Nanobody design against an EthD family reductase

The target was an EthD family reductase from a Chloroflexota bacterium.

Target sequence: MVKLTVLYDQPADPAAFEKYYLETHIPEHGQQIPNVIKLEANKAVGDNPPFYRSADLYFENMASFQAALAHPIGQAAVADLDNFAKDRYKILITEMQPIKSLATVKA

Starting nanobody, numbered sequentially along its chain: QLQLVESGGGLVQAGGSMRLSCAASGFGYPLYMGWHRQAPGKQRELVAKIAGDSTEYDDSVKGRFTISRDNTKNTVYLQMNSLKVEDTAVYYCAAVVLTFNGPKEYWGQGTQVTVSS

Co-folded model of the target and the binder:
Amino acid sequence: MVKLTVLYDQPADPAAFEKYYLETHIPEHGQQIPNVIKLEANKAVGDNPPFYRSADLYFENMASFQAALAHPIGQAAVADLDNFAKDRYKILITEMQPIKSLATVKA
Amino acid sequence: QLQLVESGGGLVQAGGSMRLSCAASGFGYPLYMGWHRQAPGKQRELVAKIAGDSTEYDDSVKGRFTISRDNTKNTVYLQMNSLKVEDTAVYYCAAVVLTFNGPKEYWGQGTQVTVSS
Repeated sequence: MVKLTVLYDQPADPAAFEKYYLETHIPEHGQQIPNVIKLEANKAVGDNPPFYRSADLYFENMASFQAALAHPIGQAAVADLDNFAKDRYKILITEMQPIKSLATVKA
Repeated sequence: QLQLVESGGGLVQAGGSMRLSCAASGFGYPLYMGWHRQAPGKQRELVAKIAGDSTEYDDSVKGRFTISRDNTKNTVYLQMNSLKVEDTAVYYCAAVVLTFNGPKEYWGQGTQVTVSS
């Protein structure tokens, strides 16, 4: 499994960021990207977090991720980052290292 | 670091054929790869682009040039058939790849293609 993570720095105008992100970027771009198994739109908690928000997009494998990047919809989604977060984001691409599940403790 | 290295350029007679290769080395997740050319005194222009299974060509080369990709070698090819004197240019391989800081454009050093009449 491959994961694309977008880390958003503190926006200059948080209200404008939230409006565009939730009303435009996610519905018109993020939700339309092909091959995405799961999309998470996360908000940092606590005081003065190192990042404002993150997004996690999950893909079955490297091939399905690369196909999404090559697709016009995927390319438009990446380009749209500059419409609300120009110079205020980082991208991390990771491959999942399988870890055997830990013991579950019932309450 | 991503590097793009072109090969296959040279001198060819009009009506002839030539194949350019672009080998990518380093890590990266390409949004697309392609070929551009620059004739003397002209601006650099797109010739052909490939993204996944999708290809795009400038009208001046449609039907004569074919872009293809070998996913196992991370190599892009430009097959140029029915070459004309006006195809004479420096041909550049380009890639737009997704980096930690977003999309970034990389260029090769270029390879000269000269078509003689």

Every structure and binding outcome described here came from computation, and none from experiment.

The first variant combined p.Tyr29Phe and p.Tyr32Asn in the binder's CDR1. Tyr29 had rested against target Met62, Phe65 and Ile93, while Tyr32 only grazed target Gln75. The variant ranked far lower than the starting sequence, which remained the working design. It could not be placed reliably on the target, so no contacts were available to explain the loss.

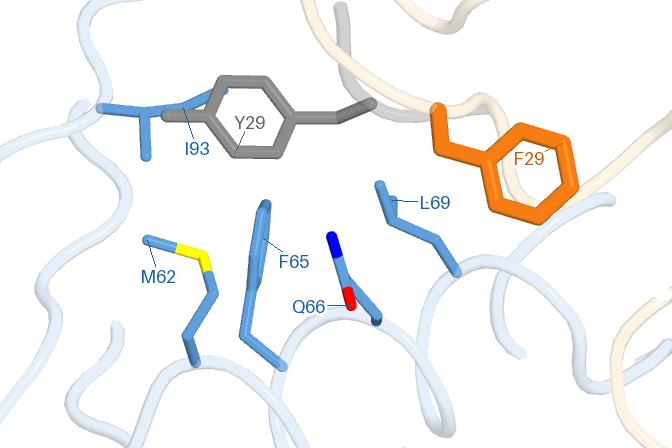
The p.Tyr29Phe change laid onto the earlier pose, with the old side chain gray, the new one orange, and target Met62, Phe65, Gln66, Leu69 and Ile93 blue. Dashes in these pictures mark polar contacts in a single prediction; the discussion ignores those that don't recur across predictions.

Next came p.Leu31Tyr in CDR1 and p.Gly102Phe in CDR3. Leu31 had contacted target Leu69 and Gln75, with a backbone hydrogen bond to the latter, and Gly102 had brushed target Tyr89 and Ile91. Predicted affinity was much lower. No dependable pose emerged, though either added ring might have crowded the interface.

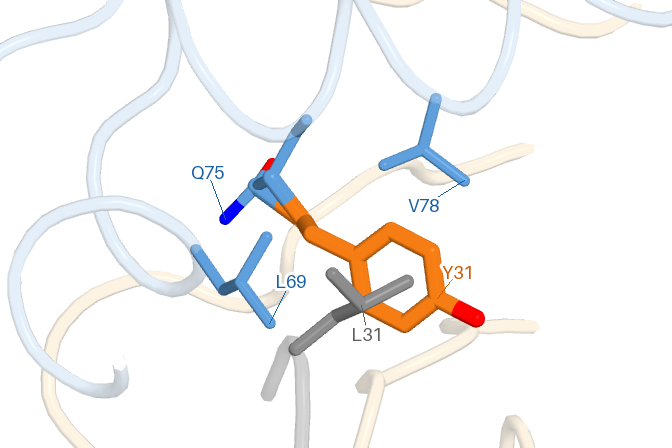
The p.Leu31Tyr change beside target Leu69, Gln75 and Val78.

Another variant paired p.Tyr29Val with p.Tyr32Asn, replacing the ring against target Met62, Phe65 and Ile93 and the ring near target Gln75. It ranked far below the working design, and its pose was uncertain. Asn32 had now accompanied two large losses, making it a suspect, although it had not been tested alone.

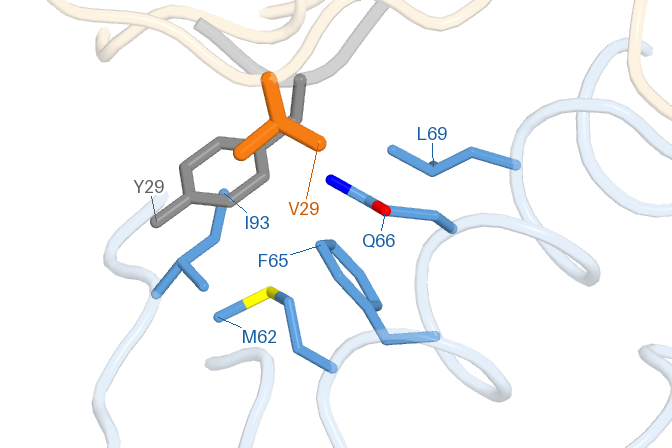
The p.Tyr29Val change laid onto the earlier pose, near target Met62, Phe65 and Ile93.

In CDR3, p.Phe100Tyr was combined with p.Gly102Trp. Phe100 had lain against Lys90 and Ile91 on a target strand, sharing a backbone-to-backbone hydrogen bond with Ile91, while Gly102 skimmed the same strand. The result was a far lower predicted affinity, without a trustworthy pose. Replacing glycine with the largest side chain seemed more likely to disturb the loop than adding one hydroxyl.

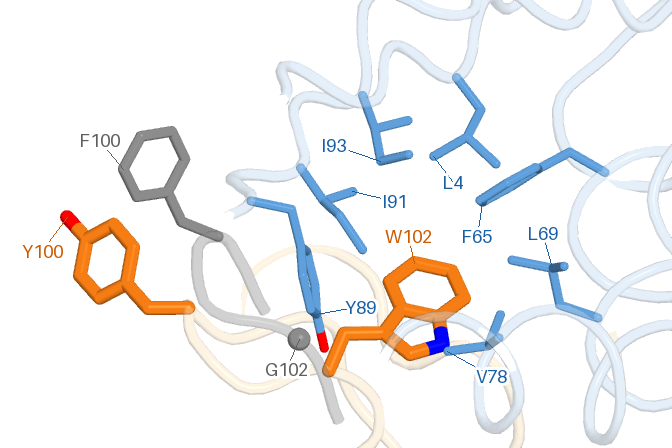
The p.Gly102Trp and p.Phe100Tyr changes, with target residues including Val78, Tyr89 and Ile91.

The changes p.Tyr32His and p.Phe100Tyr altered the residue grazing target Gln75 and the one lying on target Lys90 and Ile91. The ranking was essentially unchanged, and the starting sequence stayed the working design. His32 still touched Gln75 lightly, and Tyr100 kept the backbone bond to Ile91 without the former packing. Tyrosine thus appeared tolerable at binder position 100, which pointed to Trp102 in the preceding loss.

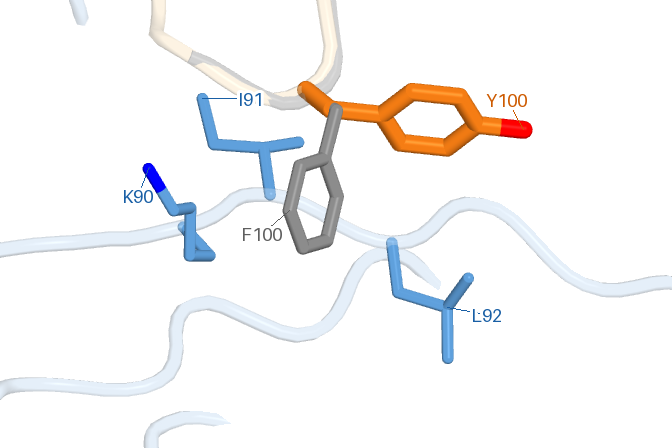
The p.Phe100Tyr change beside target Lys90, Ile91 and Leu92.

The same positions, near target Gln75 and against target Lys90 and Ile91, then received p.Tyr32Phe and p.Phe100Glu. This variant ranked lower, and its placement was unresolved. A glutamate could in principle pair with Lys90, but nothing here suggested that the charge made up for losing a ring.

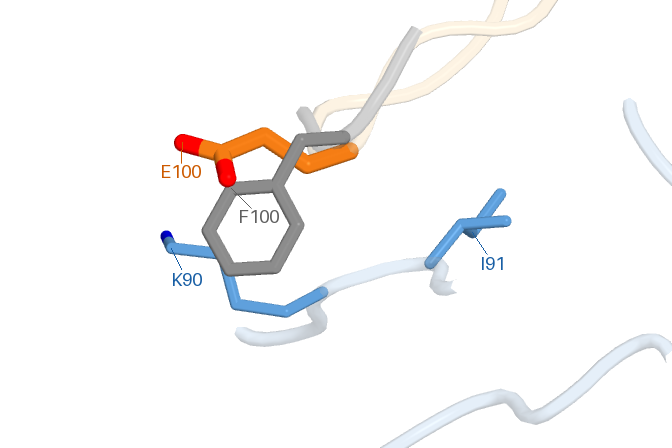
The p.Phe100Glu change beside target Lys90 and Ile91.

The next pair was p.Leu31Asn and p.Asn101Gln. Leu31 had sat against target Leu69 and Gln75, and Asn101 had both touched and hydrogen-bonded to target Lys90. Predicted affinity came out far lower, with no reliable model of the complex. A polar amide may have suited Leu69 poorly, or the longer glutamine may have misplaced the bond to Lys90.

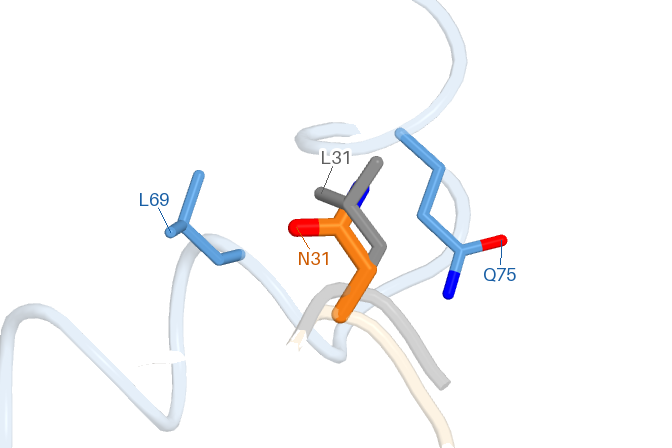
The p.Leu31Asn change near target Leu69 and Gln75.

With p.Tyr29Arg and p.Tyr32Gln, flexible polar side chains replaced the ring on target Met62, Phe65 and Ile93 and the ring beside target Gln75. The variant ranked much lower and gave no convincing pose. Placing a charge against that nonpolar patch was plausibly costly, though its effect could not be separated from that of Gln32.

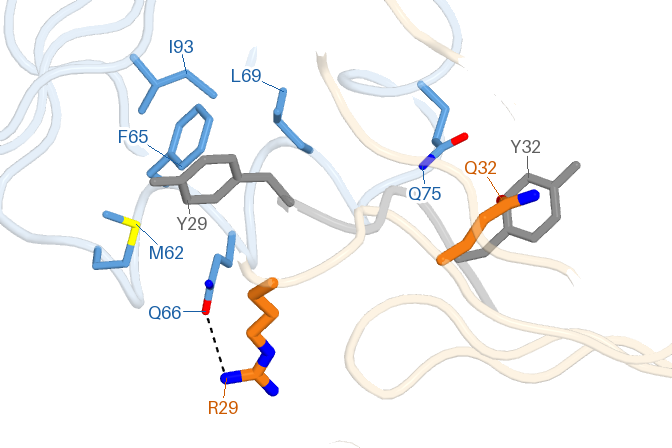
The p.Tyr29Arg and p.Tyr32Gln changes near target Met62, Phe65, Gln75 and Ile93.

A CDR2 change, p.Ser54Tyr, was then joined to p.Phe100Tyr. Ser54 had made no consistent contact, whereas Phe100 had lain along target Lys90 and Ile91. This variant ranked higher and became the working design. Tyr54 reached target Ala67, Ala70 and His71, while Tyr100 kept the backbone bond to Ile91 and leaned on target Leu92.

The pose also shifted. Binder Pro30 gained a backbone hydrogen bond to target Gln66, Leu31 met target Phe65, and Tyr32 met target Ala70. In exchange, Tyr29 lost its packing on target Phe65 and Ile93, and Leu31 its bond to target Gln75. Since Tyr100 had earlier appeared in a neutral pair, Tyr54 was the likelier contributor, perhaps because the small alanines left room for a ring to lie against the helix.

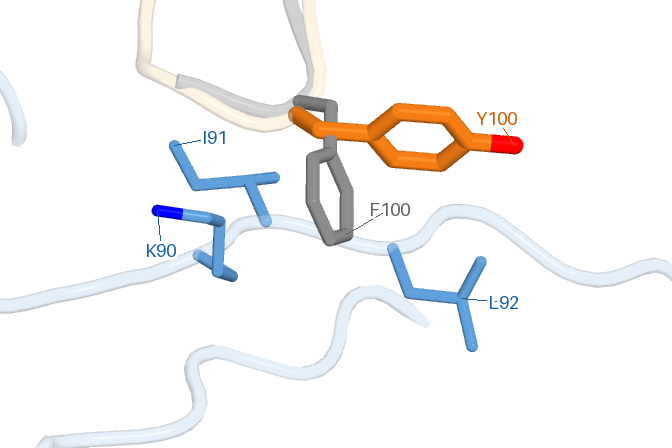
The p.Phe100Tyr change with target Lys90, Ile91 and Leu92.

The following variant carried p.Pro30Ile and p.Val96Ala. Pro30 had bonded through its backbone to target Gln66, and Val96 had no lasting contact with the target. Predicted affinity was higher, and both changes entered the working design. Ile30 kept the bond and Ala96 stayed out of the interface, so the contacts did not explain the gain. An effect on loop shape or flexibility was possible.

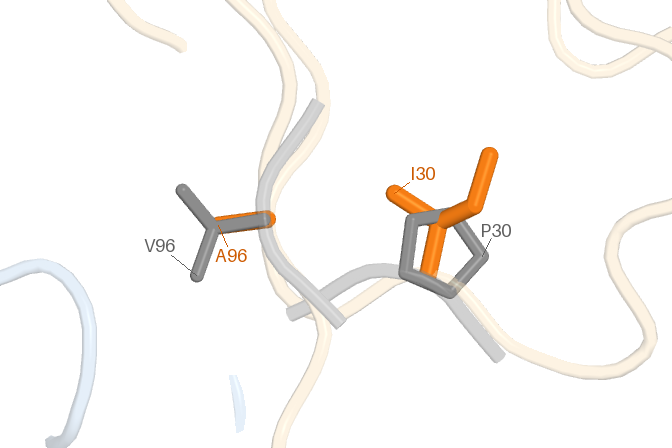
The p.Pro30Ile and p.Val96Ala changes, with no target residue close enough to draw.

Two hydroxyls were removed by p.Tyr32Phe and p.Tyr54Phe. By this stage Tyr32 contacted target Ala70 and Gln75 and hydrogen-bonded to Gln75, while Tyr54 covered target Ala67, Ala70 and His71. The pair ranked lower and was set aside. Phe32 retained only its packing against Gln75, and Phe54 exchanged Ala67 for target Pro72. Binder Ala51 gained contact with Ala70, but Ile30 lost its bond to target Gln66, and Leu31 left target Phe65 and Gln66. CDR1 seemed to have loosened from the helix, and either change could have been responsible.

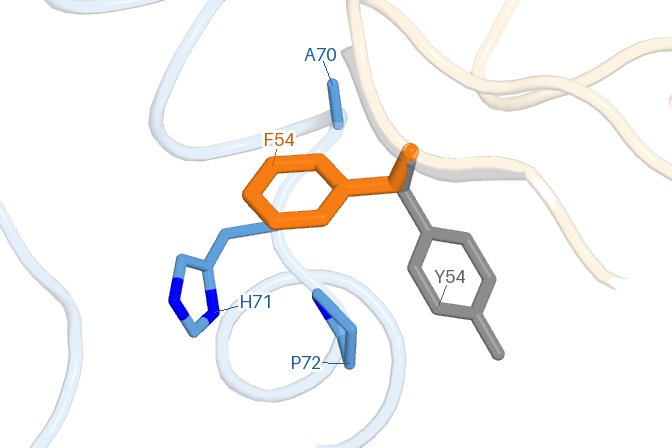
The p.Tyr54Phe change near target Ala70, His71 and Pro72, with the old binder laid onto the new pose.

Then p.Lys49Val was tried with p.Tyr100Leu. Lys49, in CDR2, had hydrogen-bonded to the backbone of target Ala70, and Tyr100 had bonded to target Ile91 and touched Leu92. A much lower predicted affinity followed. Val49 touched Ala70 but had no side-chain donor for the bond, while Leu100 kept the backbone bond and lost Leu92. Binder Tyr32 gained target Leu69 but lost its bond to Gln75, and binder Leu31 parted from target Gln66. The lost bonds and packing probably outweighed the new nonpolar contacts.

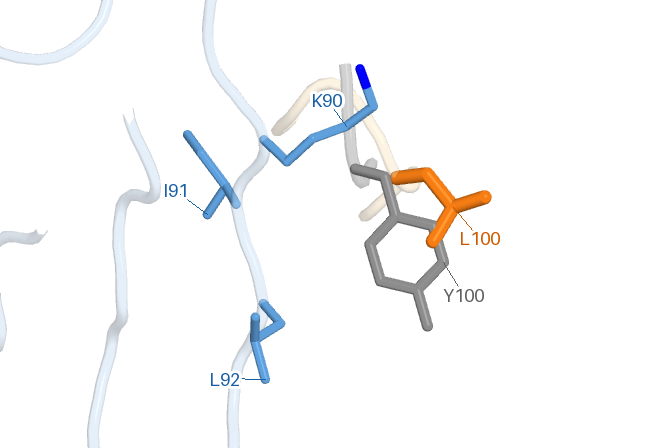
The p.Tyr100Leu change beside target Lys90, Ile91 and Leu92.

The changes p.Leu31Trp and p.Gly102Ala enlarged a residue nestled against target Phe65, Gln66 and Leu69 and another just reaching target Tyr89 and Ile91. The variant ranked far lower. No pose could be trusted, but tryptophan may have been too bulky for the helix face, and even a methyl at position 102 could have restricted the loop.

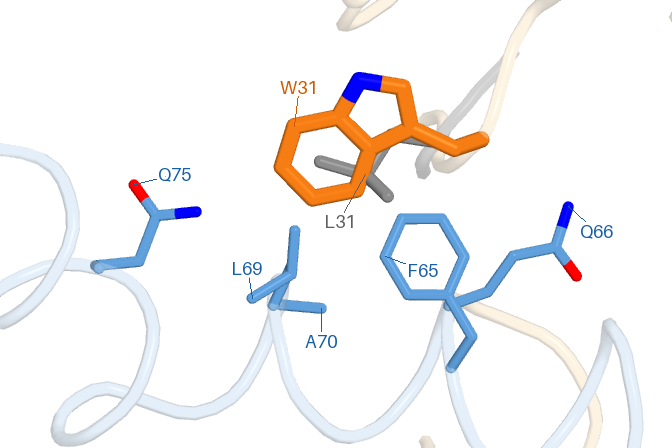
The p.Leu31Trp change among target Phe65, Gln66, Leu69, Ala70 and Gln75.

In another variant, p.Tyr54His accompanied p.Gly102Thr. Tyr54 had lain over target Ala67, Ala70 and His71, with Gly102 lightly meeting target Tyr89 and Ile91. Its predicted affinity was far lower, and the binding arrangement was uncertain. The smaller, more polar histidine may have covered the alanines less well, or branched threonine may have strained CDR3.

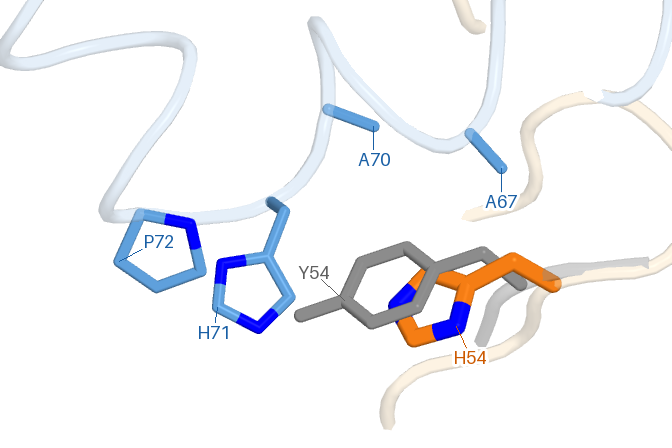
The p.Tyr54His change near target Ala67, Ala70, His71 and Pro72.

CDR1 next received p.Tyr29Phe and p.Tyr32Gly. In the working design, Tyr29 touched target Met62 and Ile93, and Tyr32 lay against target Ala70 and Gln75, hydrogen-bonding to the latter. This combination ranked much lower. Phe29 added target Phe65 and Gln66 to its contacts, but Gly32 made no stable contact. Binder Ala51 and Tyr54 picked up target Ala70 and Pro72, respectively, while Ile30 lost its bond to Gln66 and Leu31 lost Phe65 and Gln66. Removing the ring at position 32 may have deprived the loop of a support.

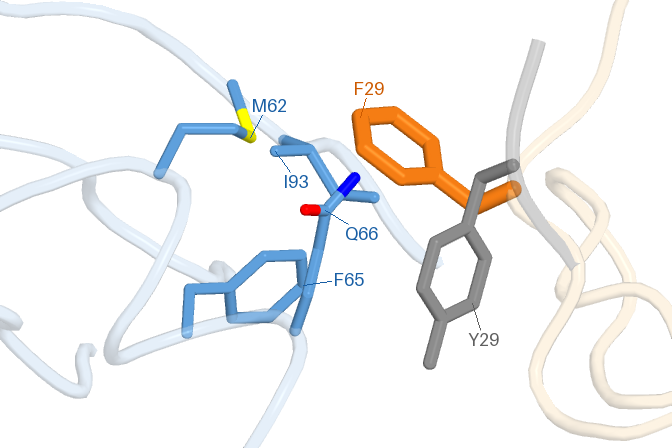
The p.Tyr29Phe change near target Met62, Phe65, Gln66 and Ile93, with the old binder laid onto the new pose.

The same tyrosines, one on target Met62 and Ile93 and the other on target Ala70 and Gln75, were changed by p.Tyr29Phe and p.Tyr32Phe. Predicted affinity was higher, making this the working design. Phe29 contacted Met62, Phe65 and Ile93, a nonpolar patch that plausibly suited a ring without a hydroxyl. Phe32 kept both packing partners without the hydrogen bond. Binder Lys49 also settled against target Ala70, and binder Glu56 against target Pro72.

This variant differed from the preceding one only at position 32, so phenylalanine was clearly favored over glycine there. The ring appeared to matter more than the hydroxyl, although the gain over the two tyrosines could not be assigned to either change alone.

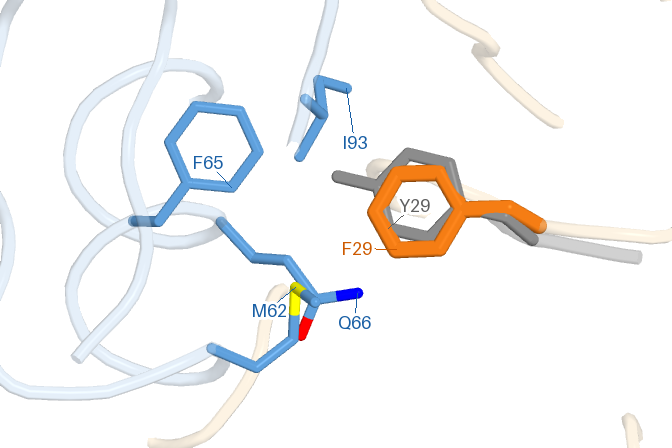
The p.Tyr29Phe change with target Met62, Phe65, Gln66 and Ile93.

On that background came p.Phe32Thr and p.Tyr100Phe. Phe32 had rested on target Ala70 and Gln75, and Tyr100 had held the backbone bond to target Ile91. The variant ranked far below the working design. Phe100 kept the bond and added contact with target Lys90 and Leu92, but Thr32 scarcely reached Gln75. As with Gly32, binder Ala51 and Tyr54 gained target Ala70 and Pro72, while Ile30 and Leu31 lost contacts around target Phe65 and Gln66. That resemblance suggested that the missing ring was the main cost.

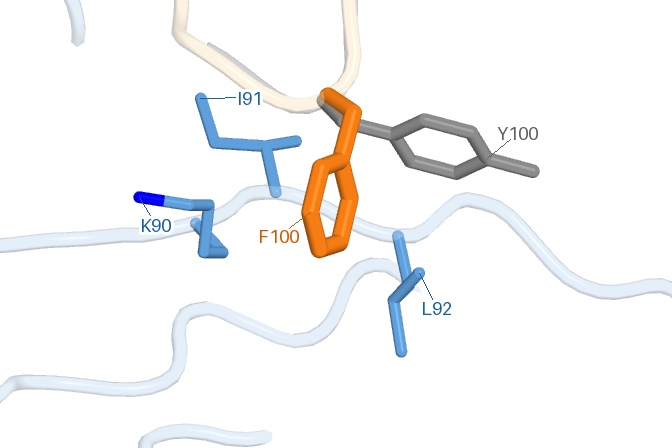
The p.Tyr100Phe change beside target Lys90, Ile91 and Leu92.

The change p.Leu31Val was paired with p.Gly102Pro. Leu31 had fitted against target Phe65, Gln66 and Leu69, and Gly102 had grazed target Tyr89 and Ile91. Predicted affinity was much lower. The shorter Val31 missed Phe65, while Pro102 pressed on Tyr89. Binder Phe32 gained target Leu69, but Phe29 lost target Ile93, Asn101 its bond to target Lys90, and Pro103 its contact with target Val78. Shorter reach in CDR1 and a stiffer CDR3 could both have contributed.

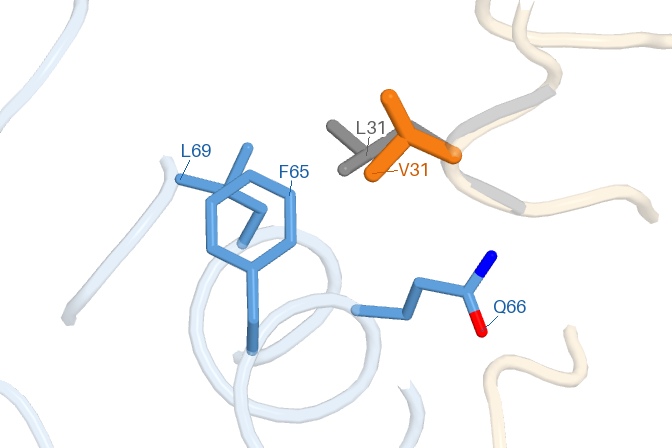
The p.Leu31Val change near target Phe65, Gln66 and Leu69.

Within CDR3, p.Leu98Ile was combined with p.Gly102Trp. Leu98 had sat on target Ile91 and Ile93, while Gly102 made only glancing contact with target Tyr89 and Ile91. The pair ranked far lower. Trp102 reached target Leu4, Leu69, Val78, Leu81, Tyr89 and Ile91, yet Ile98 kept only Ile93. Binder Phe29 lost target Ile93, Phe32 lost target Gln75, and Asn101 lost its bond to target Lys90. The tryptophan may have gained its broad hydrophobic contact by displacing interactions that mattered more.

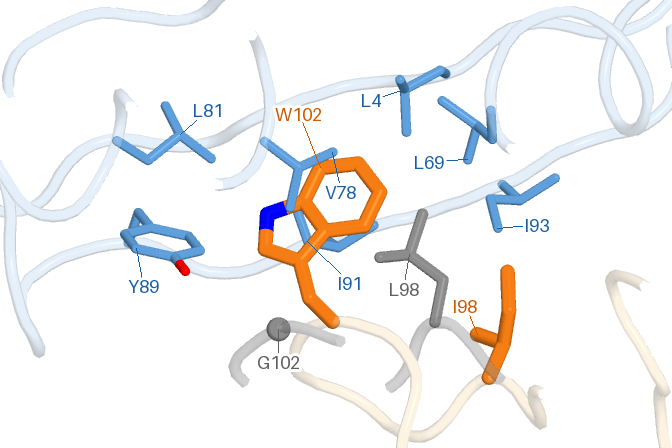
The p.Gly102Trp and p.Leu98Ile changes among target Leu4, Leu69, Val78, Leu81, Tyr89, Ile91 and Ile93.

The best design overall carried p.Tyr29Phe, p.Pro30Ile, p.Tyr32Phe, p.Ser54Tyr, p.Val96Ala and p.Phe100Tyr. It ranked far higher than the starting nanobody, and its interface was predicted with confidence.

Final sequence: QLQLVESGGGLVQAGGSMRLSCAASGFGFILFMGWHRQAPGKQRELVAKIAGDYTEYDDSVKGRFTISRDNTKNTVYLQMNSLKVEDTAVYYCAAAVLTYNGPKEYWGQGTQVTVSS

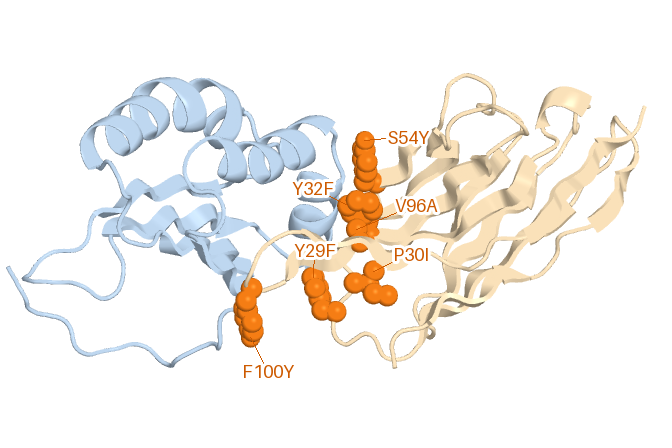
The whole final complex, with the target pale blue, the binder pale orange, and side chains that differ from the start as orange spheres.

On the target's helical surface, the predictions favored aromatic and nonpolar side chains in CDR1: Phe29 against target Met62, Phe65 and the nearby strand residue Ile93, Leu31 against target Phe65, Gln66 and Leu69, and Phe32 against target Ala70 and Gln75. In CDR2 they favored Tyr54 over target Ala67, Ala70 and His71, with Lys49 bonding to the Ala70 backbone. Binder Ile30, whose backbone bonded to target Gln66, and Ala96 were favored as a pair, for reasons the contacts left open.

Along the target strand, the predictions favored keeping binder Leu98 on target Ile91 and Ile93, an aromatic residue at position 100 with its backbone bonded to Ile91, and Asn101 bonded to target Lys90, followed by a compact Gly102 and by Pro103 on target Val78.

They disfavored variants that replaced binder Gly102 or Leu31, or removed the ring at position 29, 32 or 100. Because changes came in pairs, most of these cautions remained inferences, with the most direct evidence at position 32. Added bulk was favored where it accompanied new coverage at the end of the helix, but not where it came at the expense of contacts across both CDR1 and CDR3.